# Mutating a nanobody against a bacterial YCII-related domain-containing protein

The target is a bacterial YCII-related domain-containing protein, or one domain of it: MKFLVSVIDSQTRSPHTPQEIKAIDDFNDKLSAHGQRIFAGGLDSPASAIVFDNRNGANKSSEGPFISSDEFFSGFWIIEAESMEIAKELAAEGSRSCNRKVELRPLLG

The starting nanobody, numbered sequentially along its chain, is: QVQLVESGGGLVQAGGSLRLSCAASGFTVRTNYMYWYRQAPGKEREWVAAISGTIGTKEYADSVKGRFTISRDNAKNTVYLQMNSLKPEDTAVYYCYVYRGGSYWGQGTQVTVSA

This is the structural model for those sequences.
């Protein structure tokens, strides 16, 4: 089963401490060693986002994120896990490792 | 292969200035969050400054705000740290850092600020 684990950050955040960086690296290594890391990446600042809205021929776009919030996505993992129970454990571990809120959401398919 | 090479460190008197460079290869600095960290003797490595990818938003640790400026030259694929009004407490090894699905550190450049 595949899951999206989104990392959530805030405007009051500090960049990761070196201890957090090491924990993230160790977590990434663990995921890879068990074949659980499909892809991961950091996201650029939400100020770099662009929203396109062409529903019903609207032809609209705007700079910035799709919702005005103190919280925003700063990174993600796409993981492979045998069950939802294992995916929950991995997401909890990911949250501890990066010291950030995360959202676990199953991929369809 | 991702590589980061810092340069421009040295010995400077308090109140002086230095400009550090981080030459990047194996990726494009313009589309990556780039960071400076530093480590003083006997201390933990700490964050100093960051520049976001496409937009180039700049962020600074409180201890260096108003004295340090992060910048980049996308044509040279290089990130800079202009350090002004240097203090003895700025003495450290300065590291360039990027996250690209894993952590990549430069080897560091020594900055020594004498009283």
């Amino acid at each position: 089963m595949k899951f999206l684990v989104s990392v959530i950050d805030s405007q009051t955040r500090s960049p990761h401490t070196p201890q957090e960086i090491k924990a993230i690296d160790d977590f990434n290594d663990k995921l890879s060693a068990h074949g659980q890391r499909i892809f991961a990446g950091g996201l650029d600042s939400p100020a770099s986002a662009i929203v396109f809205d062409n529903r019903n021929g609207a032809n609209k776009s705007s700079e910035g994120p799709f919702i005005s919030s103190d919280e925003f996505f700063s990174g993600f993992w796409i993981i492979e896990a045998e069950s939802m129970e294992i995916a929950k454990e991995l997401a909890a571990e990911g949250s501890r490792s990066c010291n950030r809120k995360v959202e676990l959401r199953p991929l369809l398919g | 292969q991702v590589q980061l090479v810092e340069s421009g460190g040295g010995l400077v008197q308090a109140g002086g200035s230095l400009r550090l460079s981080c030459a990047a290869s194996g990726f494009t600095v313009r589309t990556n969050y780039m960071y400076w960290y530093r480590q003083a003797p006997g201390k933990e490595r700490e964050w100093v400054a960051a520049i976001s990818g496409t937009i180039g938003t700049k962020e600074y640790a409180d201890s260096v705000k108003g004295r340090f400026t992060i910048s980049r030259d996308n044509a040279k694929n290089t990130v800079y740290l202009q350090m002004n009004s240097l203090k003895p407490e700025d003495t450290a090894v300065y590291y360039c850092y990027v996250y690209r699905g894993g952590s990549y550190w430069g080897q560091g450049t020594q900055v020594t600020v004498s009283a």

All structures and effects on binding here are computed predictions, not measurements.

## Step 1: Ile55Asn

Would you keep the Ile55Asn variant or drop it? Predicted binding hardly shifts, so there is little to choose, and the starting design stays.

In the binder's CDR2, Ile55 rests against the target's helical residues Ala47 and Ser48. Asparagine still meets Ser48 and forms a hydrogen bond to the backbone of Ala47, while the binder's Tyr33 gains contact with the target's Asp44. A polar contact seems to serve about as well as a hydrophobic one here.

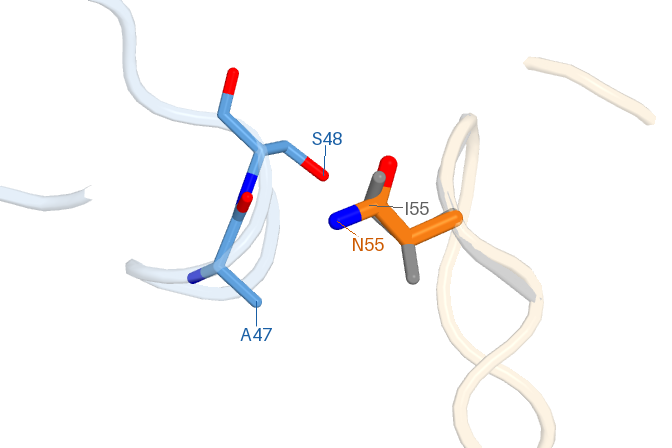
Ile55Asn beside the target's Ala47 and Ser48, with the old side chain in gray, the new one in orange and target residues in blue. Throughout, dashed lines are the polar contacts of just the one model drawn; some don't hold up in repeat predictions, and the text doesn't count them.

## Step 2: Tyr33Gly

Is the predicted effect of Tyr33Gly on affinity positive, negative, or null? Strongly negative, and the mutation is discarded.

Tyr33, in the binder's CDR1, lies against Ser45 in a target loop. With glycine, the nanobody cannot be placed reliably on the target. Losing the ring removes a broad contact surface, and glycine may also loosen CDR1.

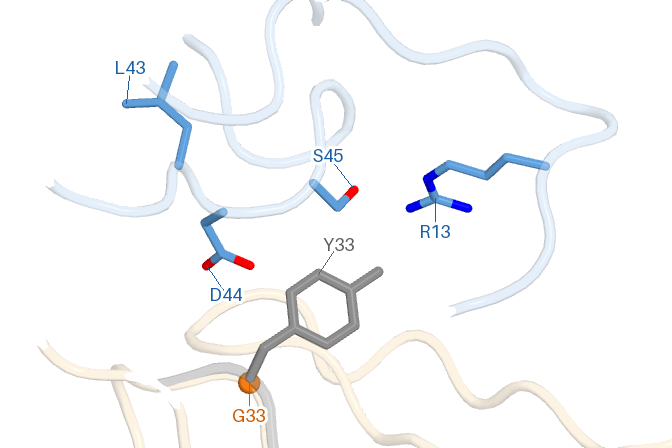
Tyr33Gly, laid onto the earlier design's pose, with the target's Arg13, Leu43, Asp44 and Ser45.

## Step 3: Tyr33Ala

Which direction does predicted binding move with Tyr33Ala? Downward, so the binder keeps Tyr33.

Alanine restrains the backbone more than glycine, but its methyl group is a poor substitute for a ring against the target's Ser45. The bound arrangement is again uncertain. Both results suggest that this position needs side-chain bulk.

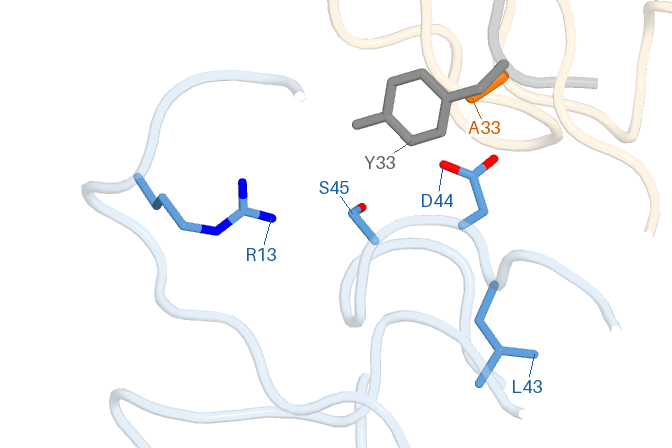
Tyr33Ala near the target's Arg13, Leu43, Asp44 and Ser45.

## Step 4: Tyr35Ser

Should the Tyr35Ser variant be kept or dropped? Drop it; binding is predicted to suffer.

The binder's Tyr35, also in CDR1, sits against Pro15 in a target loop. Aromatic faces pair well with proline rings, and a small, polar serine probably cannot replace that surface. No dependable model of the complex emerges in which to check.

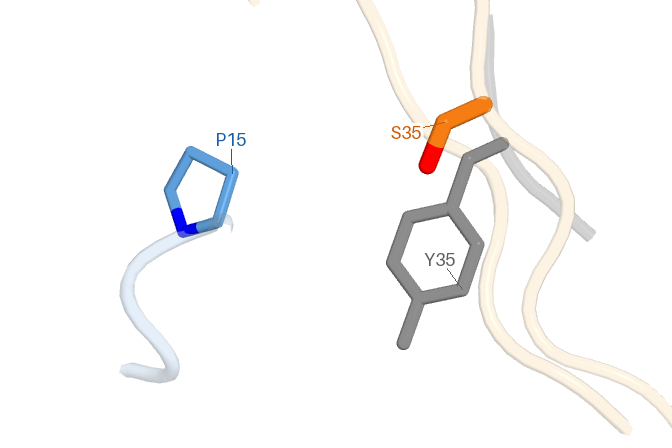
Tyr35Ser beside the target's Pro15.

## Step 5: Tyr99His

Is the computed effect of Tyr99His on affinity positive, negative, or null? Roughly null, and the starting design remains the best design so far.

In the binder's CDR3, Tyr99 leans on Ile24 and hydrogen-bonds to Asn28, both in a target helix. Histidine only grazes the target's Ile24 and Asp25, and the backbone hydrogen bond from the binder's Gly101 to the target's Arg37 disappears. The contacts do not explain why these losses cost so little.

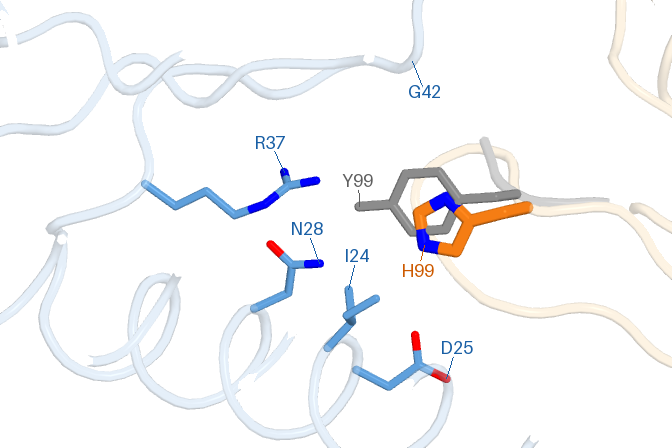
Tyr99His with the target's Ile24, Asp25, Asn28, Arg37 and Gly42.

## Step 6: Gly53Ser

Which way is binding expected to move with Gly53Ser? Sharply downward, so glycine stays.

Gly53, in the binder's CDR2, makes a backbone hydrogen bond to Asp44 in a target loop, as does its neighbor Thr54. The serine variant has no trustworthy bound structure. Glycine can adopt backbone angles that other residues find costly, so even a small side chain may strain this turn.

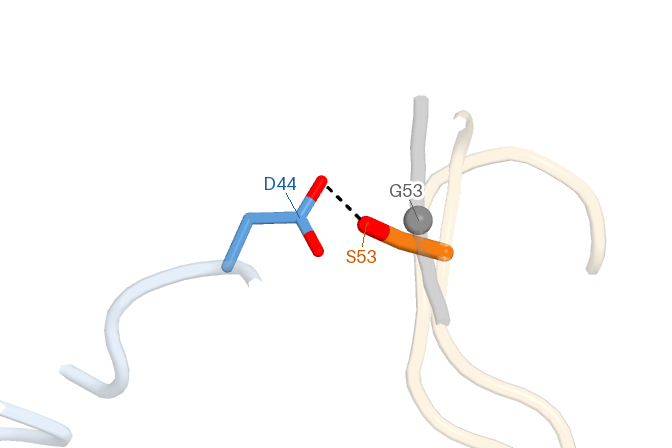
Gly53Ser beside the target's Asp44.

## Step 7: Tyr97His

Would you keep Tyr97His or drop it? Drop it; predicted binding suffers badly.

The binder's Tyr97, in CDR3, presses against Ile21 on the target helix, alongside framework residues Tyr37 and Trp105. With histidine, it is unclear how the nanobody would sit on the target. The smaller, more polar ring is probably a poor partner for isoleucine within this hydrophobic cluster.

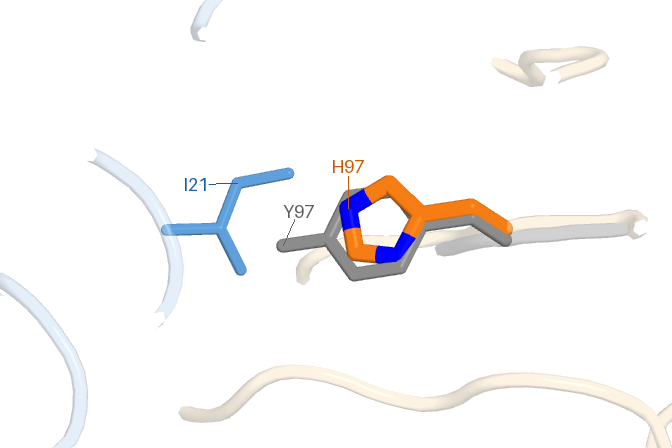
Tyr97His beside the target's Ile21.

## Step 8: Gly101Pro

Does Gly101Pro have a positive, negative, or null effect on predicted affinity? Essentially null, and it is not carried forward.

The backbone of Gly101, in the binder's CDR3, hydrogen-bonds to the target's loop residue Arg37. Proline loses that bond and just brushes the target's Arg37 and Ala40. Apparently neither the bond nor glycine's flexibility is essential here.

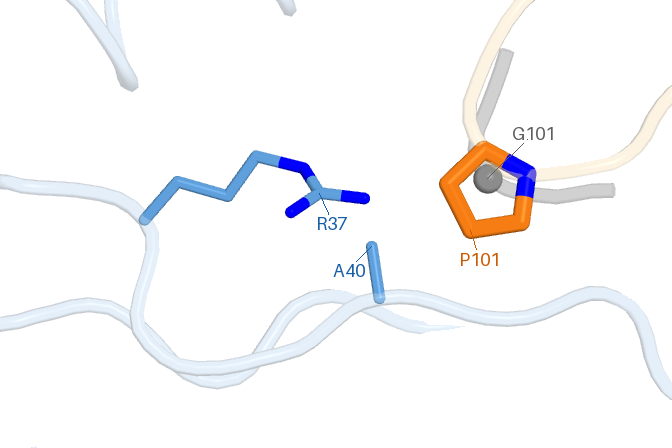
Gly101Pro near the target's Arg37 and Ala40.

## Step 9: Gly102Arg

In which direction does Gly102Arg move predicted binding? Upward, and this variant becomes the best design so far.

Gly102, in the binder's CDR3, makes only glancing contact with the target's Asp25. Arginine reaches out to form a salt bridge with the target's Asp29, and the binder's Ser103 adds a backbone hydrogen bond to Asp25. There are possible costs: the new positive charge lies near the target's Arg37, and the binder's Tyr37 loses contact with the target's Pro18. The match to this acidic patch seems to outweigh both.

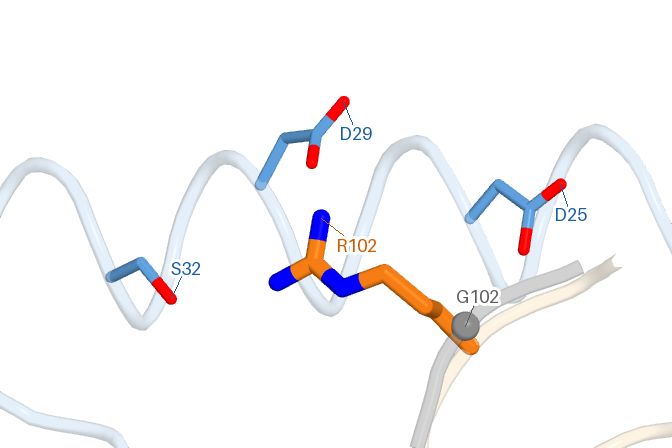
Gly102Arg with the target's Asp25, Asp29 and Ser32.

## Step 10: Tyr35Val

With Arg102 now in the binder, would you keep or drop Tyr35Val? Drop it; modelled binding weakens.

Valine still meets the target's Pro15, as tyrosine does, and the binder's Trp47 gains contact with the target's Ser14. However, the binder's Tyr33 comes away from the target's Ser45. Since serine also loses ground at position 35, the large ring probably matters, both for covering the proline and perhaps for positioning nearby binder residues.

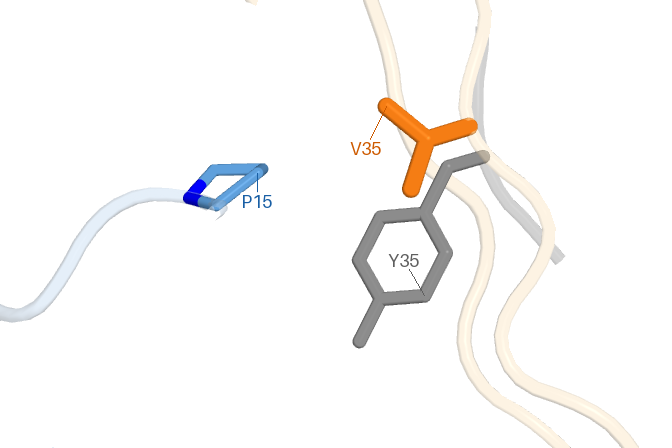
Tyr35Val beside the target's Pro15.

## Step 11: Tyr97Phe

Is the expected effect of Tyr97Phe on affinity positive, negative, or null? Positive, and Phe97 joins Arg102 in the best design so far.

Phenylalanine keeps the ring against the target's Ile21 and sheds only the hydroxyl. Around it, the binder's Tyr99 gains contact with Ile21 and a hydrogen bond to the target's Asp25, and the binder's Tyr33 meets the target's Asp44. The binder's Tyr37 leaves Ile21, and its Gly101 loses the bond to the target's Arg37. Together with the histidine result, this suggests a site that prefers a nonpolar ring.

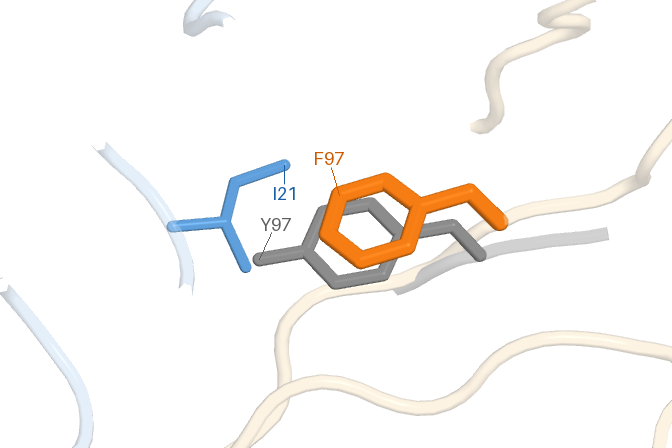
Tyr97Phe beside the target's Ile21.

## Step 12: Arg102Lys

Which direction does computed binding take with Arg102Lys? Downward, so arginine is retained.

In the best design so far, the binder's Arg102 forms salt bridges with the target's Asp25 and Asp29. Lysine has the same charge but only skims Asp25. The binder's Tyr99 also loses its Ile21 contact and Asp25 hydrogen bond, and Tyr33 leaves the target's Ser45, although Ile55 regains the target's Ala47. Charge alone seems insufficient: arginine's longer reach and broad guanidinium group probably suit these carboxylates better.

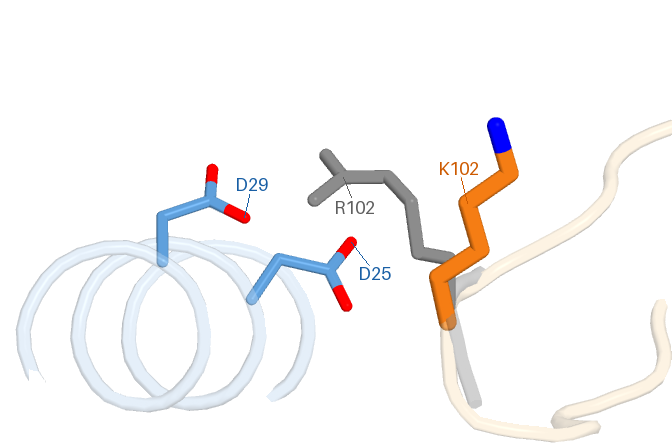
Arg102Lys with the target's Asp25 and Asp29.

## Step 13: Ser103Leu

Is Ser103Leu a variant to keep or to drop? Drop it; predicted binding falls steeply.

Ser103, in the binder's CDR3, hydrogen-bonds to the target's Asp25 through both its backbone and its hydroxyl. The leucine variant yields no reliable binding arrangement. Leucine cannot make the side-chain bond, and its hydrophobic bulk may crowd a carboxylate that needs polar partners.

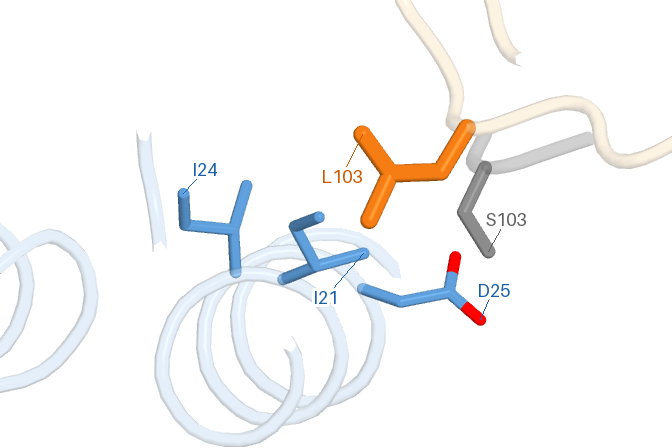
Ser103Leu near the target's Ile21, Ile24 and Asp25.

## Step 14: Phe97Met

Is the modelled effect of Phe97Met on affinity positive, negative, or null? Strongly negative, and Phe97 stays.

Where phenylalanine sits firmly against the target's Ile21, methionine makes only marginal contact. The binder's Tyr37 returns to Ile21, but Tyr33 loses the target's Ser45. Methionine is hydrophobic but flexible, and histidine is flat but polar. Their results suggest that position 97 needs a rigid ring and a hydrophobic surface together.

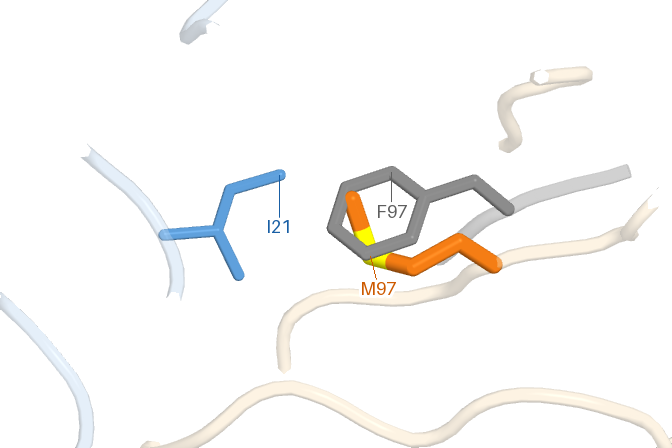
Phe97Met beside the target's Ile21.

## Step 15: Gly101Asp

Which way does predicted binding go with Gly101Asp? Upward, and Asp101 is carried forward with Phe97 and Arg102.

By now, the binder's Gly101 only brushes the target's Asn28 and Arg37. Aspartate likewise just grazes Arg37, with no salt bridge, so direct contacts do not account for the gain. A negative charge near the target's Arg37 and the binder's Arg102 might ease repulsion between them, which would fit uncharged proline making little difference earlier, but this is conjecture.

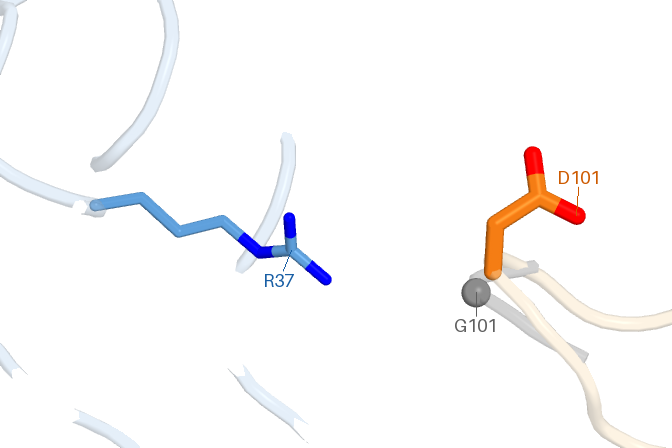
Gly101Asp near the target's Arg37.

## Step 16: Tyr99Ser

Would you keep the Tyr99Ser variant or drop it? Drop it; binding is expected to weaken.

The binder's Tyr99 now lies along the target's Ile21, Ile24 and Asp25, hydrogen-bonding to Asp25 and Asn28. Serine makes no consistent contact with the target. The binder's Tyr37 picks up the target's Pro18 and Ile21, apparently without making up the loss. Histidine is tolerated here in the starting design, so a ring large enough to reach the helix may matter more than any particular hydrogen bond.

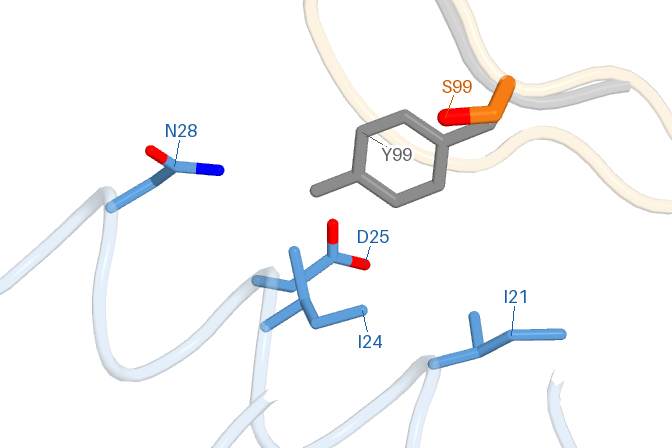
Tyr99Ser with the target's Ile21, Ile24, Asp25 and Asn28.

## Step 17: Gly53Ser

In a binder now carrying Phe97, Asp101 and Arg102, is the predicted effect of Gly53Ser positive, negative, or null? Negative, so Gly53 remains.

Serine keeps glycine's backbone hydrogen bond to the target's Asp44 and adds another through its hydroxyl, but the binder's Tyr33 loses the target's Ser45. The setback is smaller than in step 6, though in the same direction. The extra bond probably fails to repay the disturbance that a side chain causes in this turn.

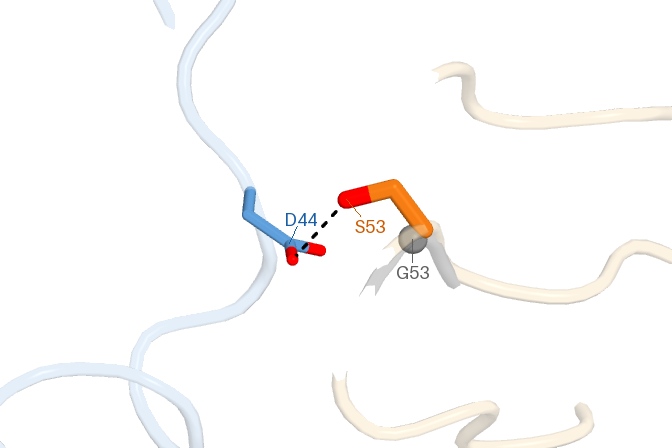
Gly53Ser with the target's Asp44.

## The final design

The best design overall carries Tyr97Phe, Gly101Asp and Gly102Arg, all in CDR3. It is predicted to bind far better than the starting nanobody, and its interface is modelled with confidence.

Its sequence is: QVQLVESGGGLVQAGGSLRLSCAASGFTVRTNYMYWYRQAPGKEREWVAAISGTIGTKEYADSVKGRFTISRDNAKNTVYLQMNSLKPEDTAVYYCFVYRDRSYWGQGTQVTVSA

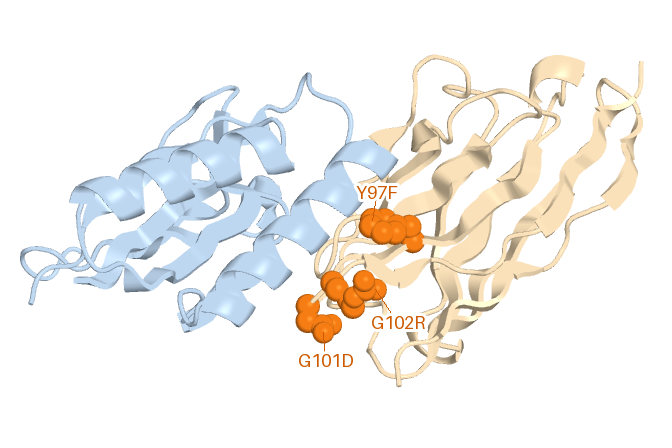
The whole final complex, with the target in pale blue, the binder in pale orange and the side chains that differ from the start as orange spheres.

## What this target wants from a binder

Along the target helix bearing Ile21, Asp25 and Asn28, the predictions favor aromatic rings flanked by polar groups. Binder position 97 does best with phenylalanine against Ile21, which framework Trp105 also contacts. Position 99 suits a ring, with tyrosine spanning the helix and bonding to Asp25 and Asn28. The target's Asp25 also takes hydrogen bonds from the binder's Ser103 and a salt bridge from its Arg102, which reaches the target's Asp29 in some models. Aspartate is favored at binder position 101, for uncertain reasons.

At the target's loops, the predictions favor keeping the binder's Tyr35 against Pro15, Tyr33 against Ser45, and Gly53 where the CDR2 backbone meets Asp44. Binder position 55 accepts either isoleucine or asparagine. The binder's Tyr37, Arg45, Trp47 and Thr54 also contact the target, but no step tests them.

The predictions argue against small residues at binder positions 33, 35 and 99, histidine or methionine at 97, lysine in place of Arg102, leucine at 103, and serine at 53, even when it adds a hydrogen bond.